# Fitting a minibinder to a bacterial nuclear transport factor 2 family protein

The site on this bacterial nuclear transport factor 2 family protein spans a helix and a neighboring β-strand. It mixes nonpolar side chains with polar groups and exposed backbone, so a binder must cover the former without leaving the latter short of hydrogen-bond partners.

Target sequence: MTTAPVQVLQALLANPRDLANVKSVTTPDVTYVSLSEDNPELKRYLPWTGTNTGPEAIGRAFEGIGRAWETKAFEVREVIEQGDKVAMFGSFTYRGRQSGQEITSPFSLLAKLRDGKIHYLQFLEDTFGTSGTLGRPRS

Starting 65-residue binder: MSKKEELEEIKKEFMKYLNDLFNEIQKANDEGKSGESKSLRKRFSMAYEILIILQRAIKEIEANQ

Predicted complex (target, then binder):
């Protein structure tokens, strides 16, 4: 019995700060693209962003997210699976820990599996909206 | 209502159930309740198989159109 690609992705998302969990569902050379592939300005605000390699990078990203935001909700609304690829679309609601501001952002995820483990993962969101919740509210 | 439309409505309702369960997992993680988290993740994984079956059924109807 084989685990479906979407279940492997959901196992990652269910416990992404547990490095043992992340390693169990990713390849050692996994590529993780957080938001933009290469955006130095974004990286000043969100240091985990860009193109990263290895399961530790995924853990660091979710740790960084947890330091910046409290996650109020994460809702998957569409799942598309074909072969070793799975795409998810939905929304999440964050509360900025410094600002106290909430934002509901759309998200998308694309995962590509190799031998039943994630070897490529891309996460996208409304960075204009989420970055606006990082600092003090502006007047 | 067509058979496909009925399955899509059932899928939507079941996705709400799965999303609620996922959020319970995150709450357990945030509260350090690792045993509760593990139990909830097991339930989530098993229940997710139903979503996969629903999507497969819808795909079969589309393929026969």
């Amino acid at each position: 019995m084989t685990t479906a690609p979407v279940q492997v992705l959901q196992a990652l998302l269910a416990n992404p700060r547990d490095l043992a969990n992340v390693k169990s569902v990713t390849t050692p050379d996994v590529t993780y693209v957080s938001l933009s592939e290469d955006n130095p300005e974004l990286k000043r605000y969100l240091p985990w962003t860009g193109t990263n390699t290895g399961p530790e990078a995924i853990g660091r990203a979710f740790e960084g997210i947890g330091r910046a935001w409290e996650t109020k909700a994460f809702e998957v609304r569409e799942v598309i699976e074909q072969g070793d690829k799975v795409a998810m679309f939905g929304s999440f609601t964050y509360r900025g820990r410094q600002s106290g501001q909430e934002i509901t952002s759309p998200f998308s995820l694309l995962a590509k599996l190799r031998d039943g483990k994630i070897h490529y993962l891309q996460f996208l969101e409304d960075t204009f909206g989420t970055s606006g919740t990082l600092g003090r509210p502006r007047s | 209502m067509s058979k496909k439309e009925e399955l899509e409505e059932i899928k939507k309702e079941f996705m709400k159930y799965l999303n609620d369960l996922f959020n319970e997992i995150q709450k357990a993680n945030d509260e350090g309740k690792s045993g509760e988290s593990k139990s909830l993740r097991k339930r989530f994984s098993m229940a997710y198989e139903i979503l996969i079956i629903l999507q497969r059924a819808i795909k079969e109807i589309e393929a026969n159109q």

All structures and outcomes here are model predictions, not experimental results.

The binder's helix 1 initially crosses the target's strand at F74 to R77 and its helix at L13 and A14. Binder helix 2 lies along target V6, Q7 and Q10. Each round mutates the working design, the best binder so far, and is compared with it.

## Round 1: M15A and Y48W

The predicted outcome for M15A with Y48W is a large loss. Binder M15 rests on target V76 and R77, while binder Y48 covers target V6 and Q10 and hydrogen-bonds to Q10. The variant cannot be placed reliably. Either the shortened side chain or the enlarged ring could be responsible.

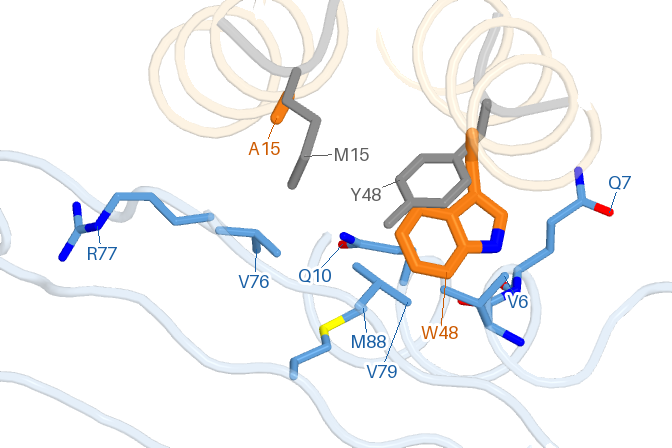
Y48W and M15A, laid onto the earlier pose near V6, Q10, V76 and R77, with old side chains gray, new ones orange and target residues blue. These views use one predicted model apiece and draw its polar contacts as dashes; only those that persist from model to model count as bonds in the text.

## Round 2: F22W

In this binder, F22W severely impairs predicted binding. F22 sits between the target's helix and strand, against L13, A14 and F74. Tryptophan yields no dependable pose, perhaps because its double ring does not fit there.

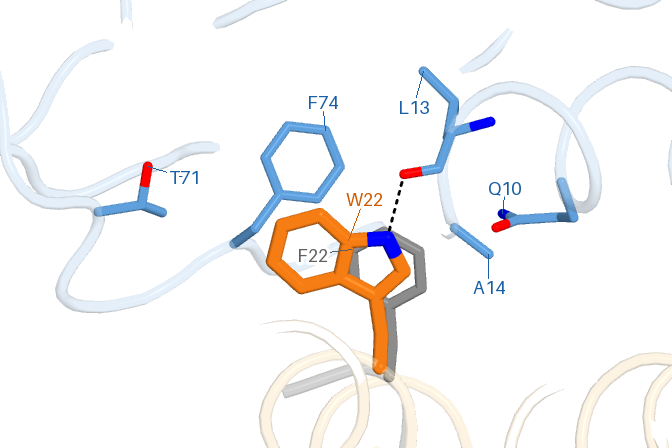
F22W beside target L13, A14 and F74.

## Round 3: K38R and I52L

Introducing K38R and I52L increases predicted affinity. Neither residue at binder position 38 holds a lasting contact. L52 keeps isoleucine's contact with target Q7 but loses V6, and binder Y48 loses its hydrogen bond to target Q10. These contacts do not explain the gain. Both mutations enter the working design.

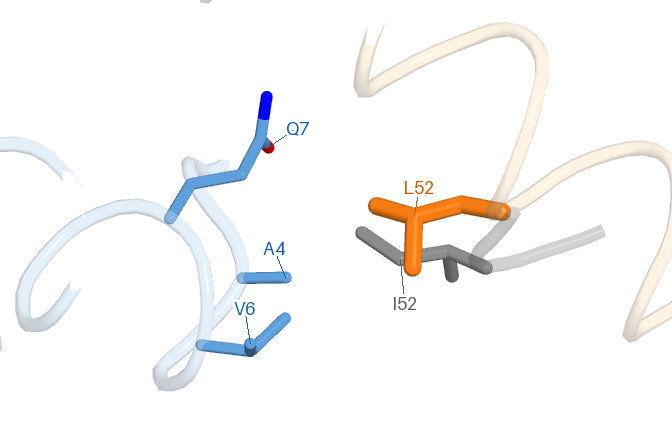
I52L near target A4, V6 and Q7.

## Round 4: F44Y

Modelling places F44Y below the working design. Binder F44 lies against target Q10, and tyrosine keeps that contact while adding a hydrogen bond to the same residue. The bond may not repay the cost of accommodating the hydroxyl and stripping away its water.

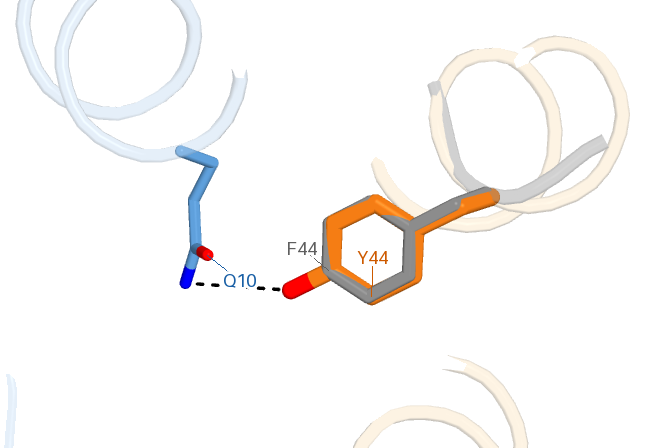
F44Y beside target Q10.

## Round 5: F22V

With F22V, the binder is expected to bind far less avidly. No trustworthy pose emerges. Valine is hydrophobic, but its short, branched side chain probably cannot span target L13, A14 and F74 as phenylalanine does.

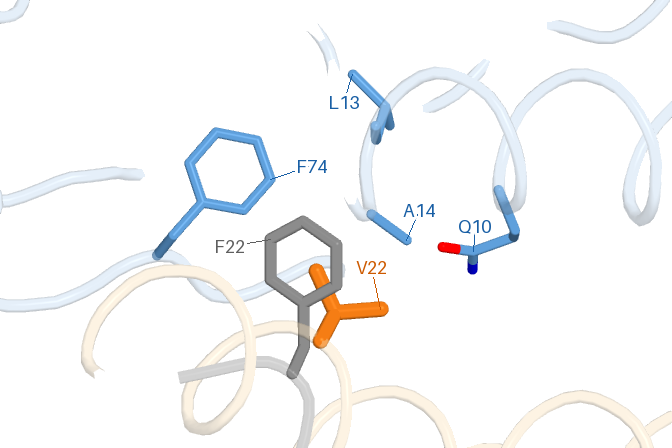
F22V near target L13, A14 and F74.

## Round 6: N23F and R41K

The prediction for N23F with R41K is a major setback. Binder N23 touches target A73 and hydrogen-bonds to the backbone of F74, while binder R41 leans on target A14 and N15. The variant has no reliable placement. A bulky ring may crowd the strand, or lysine may replace arginine poorly; this pair cannot tell us which.

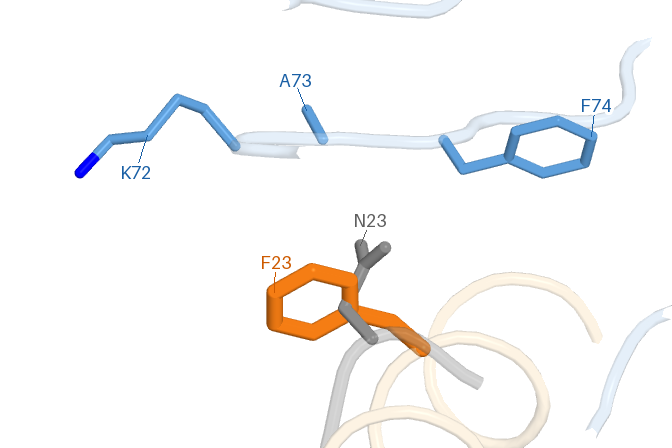
N23F beside target K72, A73 and F74.

## Round 7: N19Q

The computed outcome for N19Q is a large loss. Binder N19 lies against target E75 and hydrogen-bonds to the backbone of V76. Glutamine offers the same amide on a longer arm, yet its pose is uncertain. The likely lesson is that this backbone partner demands a particular reach.

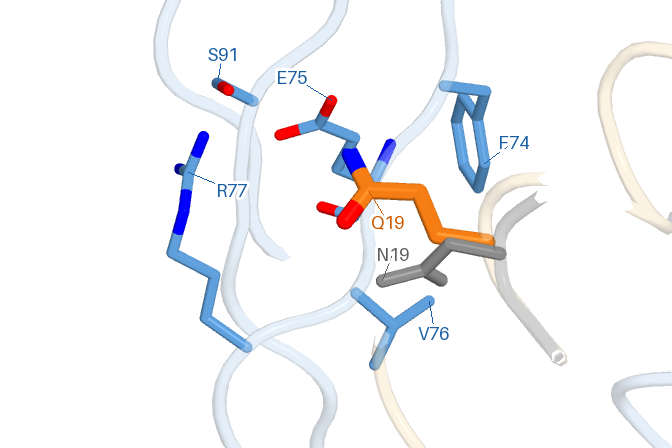
N19Q, laid onto the earlier pose near target F74, E75 and V76.

## Round 8: L18A and Q55M

Together, L18A and Q55M greatly improve predicted binding. Binder position 18 makes no persistent contact before or after. Q55, which initially bonded to the backbone of target V79, has no stable partner by this stage, whereas M55 settles against V79. Binder Y48 also regains its hydrogen bond to target Q10, and binder L52 reaches target A4.

Methionine on valine is a sensible nonpolar match, but its effect cannot be separated from that of L18A. Both are carried forward.

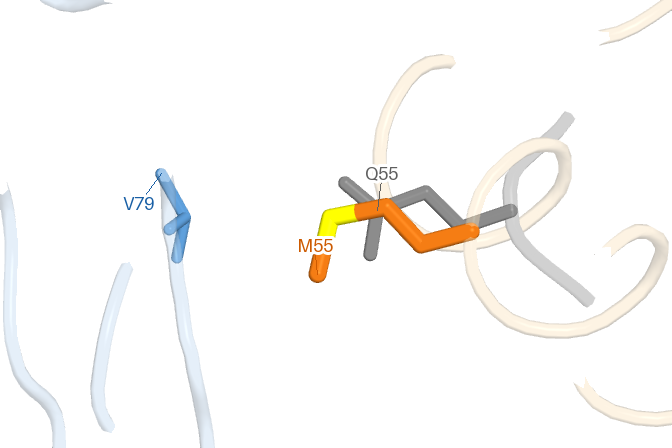
Q55M beside target V79.

## Round 9: D20R and Y48S

Introducing D20R and Y48S decreases predicted affinity. Binder position 20 stays out of regular contact with either charge. S48 still hydrogen-bonds to target Q10 but gives up the ring's packing against V6 and Q10, and binder L52 also loses V6. Lost coverage is a plausible cause, though the charge reversal could contribute.

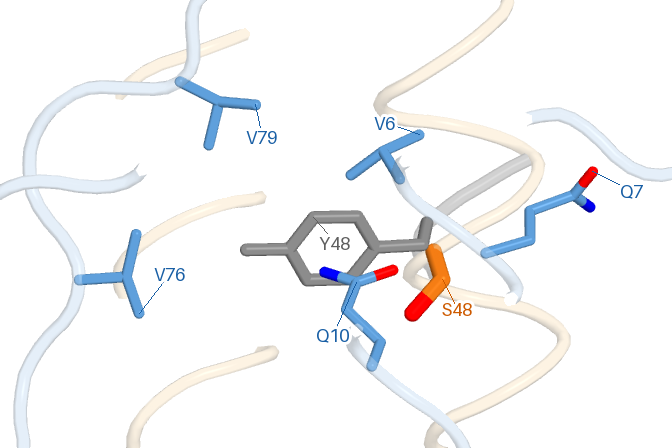
Y48S near target V6, Q7 and Q10.

## Round 10: F22M

Modelling places F22M about level with the working design. Methionine retains target L13 and A14 but not F74, and binder Q26 loses its hydrogen bond to the backbone of A14. A long, flexible, nonpolar chain apparently fills enough of the space to stand in for the ring. F22 stays.

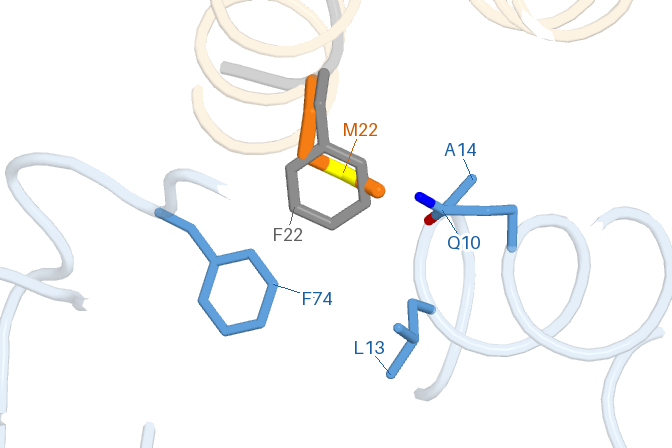
F22M near target L13, A14 and F74.

## Round 11: N29S and F44W

With N29S and F44W, the binder is expected to bind much less avidly. S29 lacks asparagine's hydrogen bond to the backbone of target A14. W44 keeps target Q10, adds a backbone-mediated hydrogen bond with it and spreads onto L13 and A14, while binder Y48 gains target M88.

However, binder F22 loses L13 and A14, and binder Q26 loses its bond to A14. Tryptophan may be displacing helix 1, although N29S could share the blame.

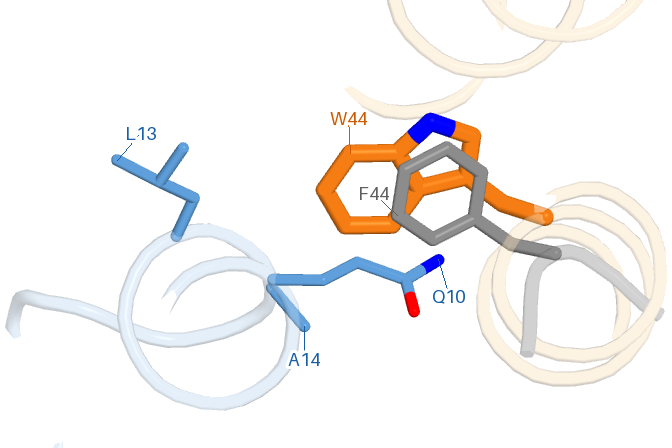
F44W beside target Q10, L13 and A14.

## Round 12: Y48S

The prediction for Y48S alone is a setback. Serine again keeps the hydrogen bond to target Q10 while surrendering the packing against V6 and Q10. The mutation is thus unfavorable without D20R, which points to the value of the ring itself.

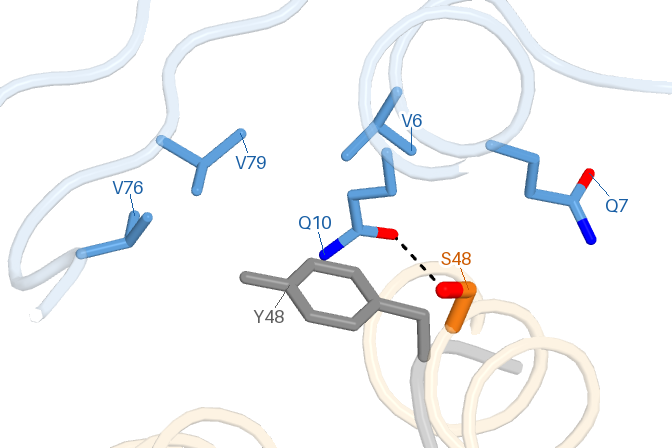
Y48S with target V6, Q7 and Q10.

## Round 13: Q26N

The predicted outcome for Q26N is a gain. The shorter amide gives up the hydrogen bond to the backbone of target A14 and only grazes T71 and F74. Meanwhile, binder F44 gains contact with A14. Shortening the side chain may let the helices settle more closely, though the contacts only hint at this. N26 joins the working design.

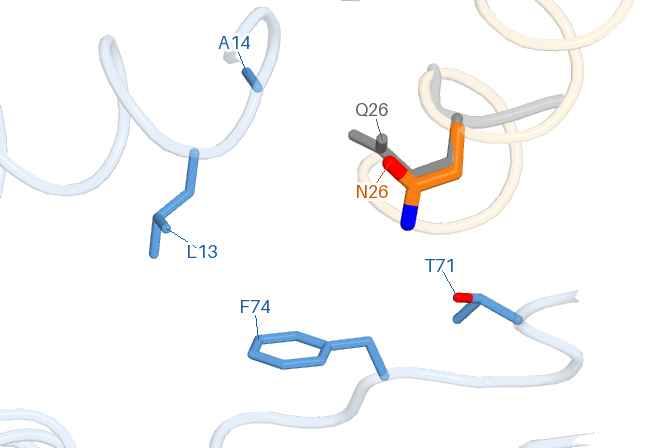
Q26N near target A14, T71 and F74.

## Round 14: Y48S

In the updated binder, Y48S impairs predicted binding. The hydrogen bond to target Q10 survives, but packing against V6 and Q10 disappears, and binder F22 loses target A14. Having N26 does not make the ring dispensable.

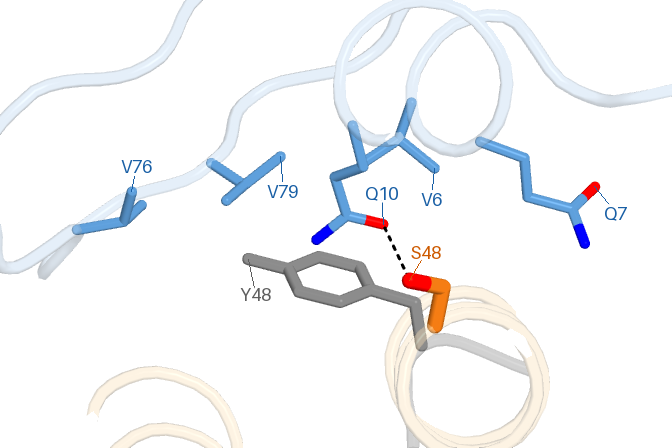
Y48S beside target V6, Q7 and Q10.

## Round 15: F22A

Introducing F22A decreases predicted affinity. Alanine loses target L13, A14 and F74, presumably leaving a gap. Binder I25 also loses A14, and binder Y48 gains target M88 but drops its hydrogen bond to Q10. The penalty is milder than valine's, but the working design has changed since then, so the two are not directly comparable.

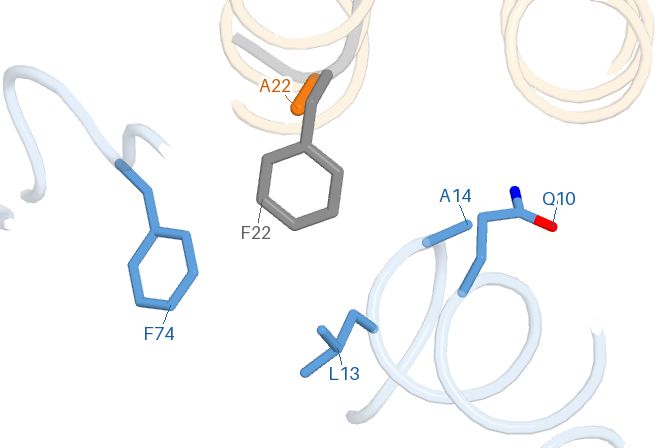
F22A near target L13, A14 and F74.

## Round 16: N23V

Modelling places N23V above the working design. Valine gives up the hydrogen bond to the backbone of target F74, keeps A73 and adds K72. Binder N19 now reaches target F74, binder N26 rests on target T71, and binder D30 gains a salt bridge to target R97. A compact nonpolar group seems to seat helix 1 better along the strand. V23 is retained.

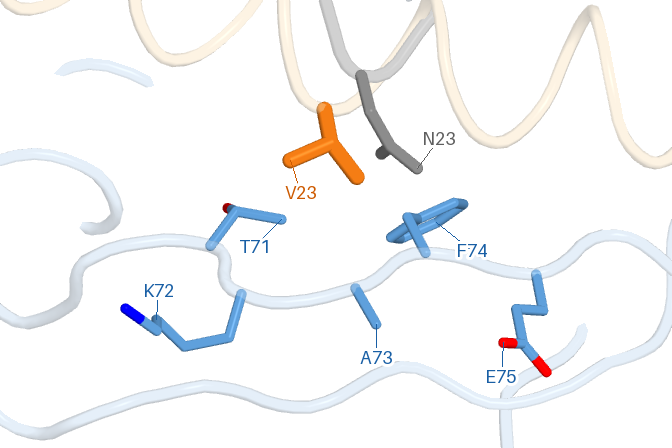
N23V beside target K72, A73 and F74.

## Round 17: N29T

With N29T, the binder is expected to bind about as before. Threonine loses the hydrogen bond to the backbone of target A14 and merely brushes R17. That bond therefore appears to contribute little here. N29 stays.

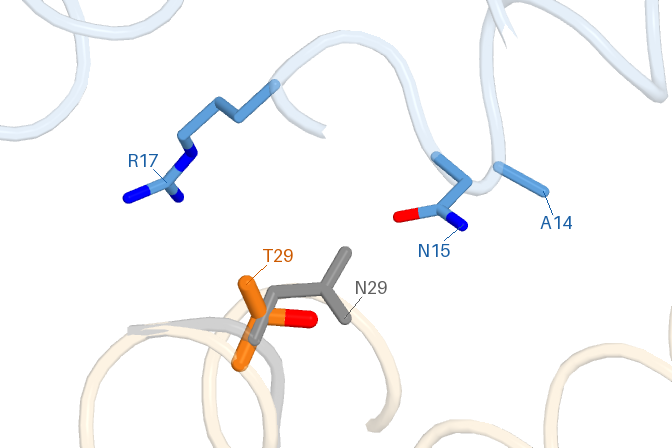
N29T near target A14 and R17.

## Round 18: F44H

The prediction for F44H is an essentially neutral change. Histidine stays against target Q10 and hydrogen-bonds to it, but loses A14. The two effects may offset each other. Unlike tyrosine, histidine supplies a polar group without enlarging the side chain. F44 stays.

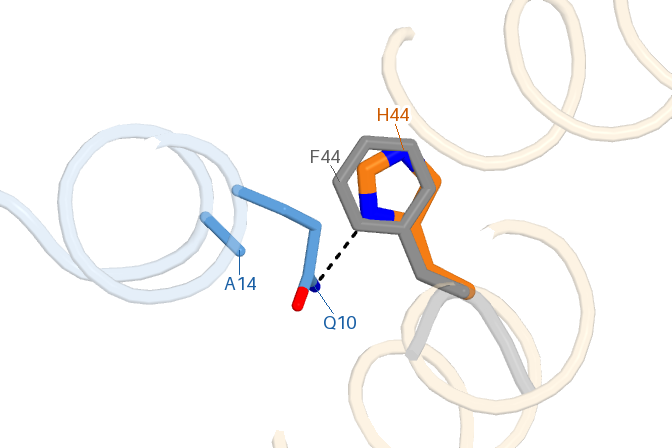
F44H near target Q10 and A14.

## The resulting design

The best design overall carries L18A, N23V, Q26N, K38R, I52L and Q55M. It is predicted to bind far better than the starting binder, with a confidently modelled interface.

Final sequence: MSKKEELEEIKKEFMKYANDLFVEINKANDEGKSGESRSLRKRFSMAYEILLILMRAIKEIEANQ

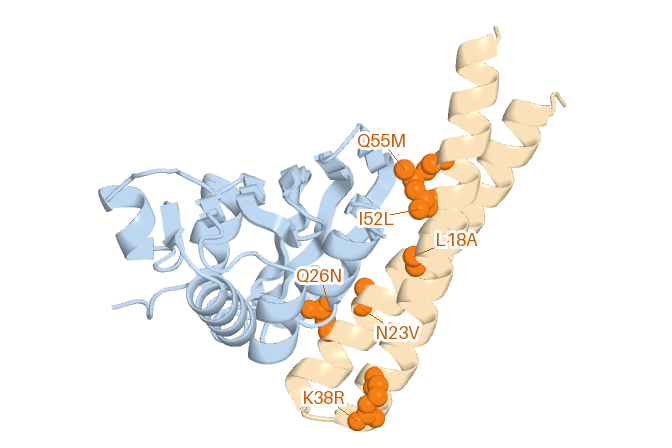
The whole final complex, with the target pale blue, the binder pale orange and side chains that differ from the start as orange spheres.

## What this target wants

On binder helix 1, the predictions favor phenylalanine or methionine at position 22 against target L13, and disfavor tryptophan, valine and alanine. Asparagine is preferred to glutamine both at 19, where it bonds to the backbone of target V76, and at 26, beside target T71. Position 23 suits a compact valine over target K72 and A73, while 29 tolerates asparagine or threonine. Binder M15 on target V76 and the salt bridges from binder D30 to target R17 and R97 are also present, though neither position is tested alone.

On helix 2, the predictions favor tyrosine over serine at 48, covering target V6, Q10 and M88. Position 44 accepts phenylalanine or histidine against target Q10, while larger rings appear best avoided. Binder L52 and M55 give nonpolar cover to target A4, V6 and V79, although each arrives with a second mutation. Across the site, the predictions favor side chains of fitting size and shape, and warn against trading close packing for a hydrogen bond alone.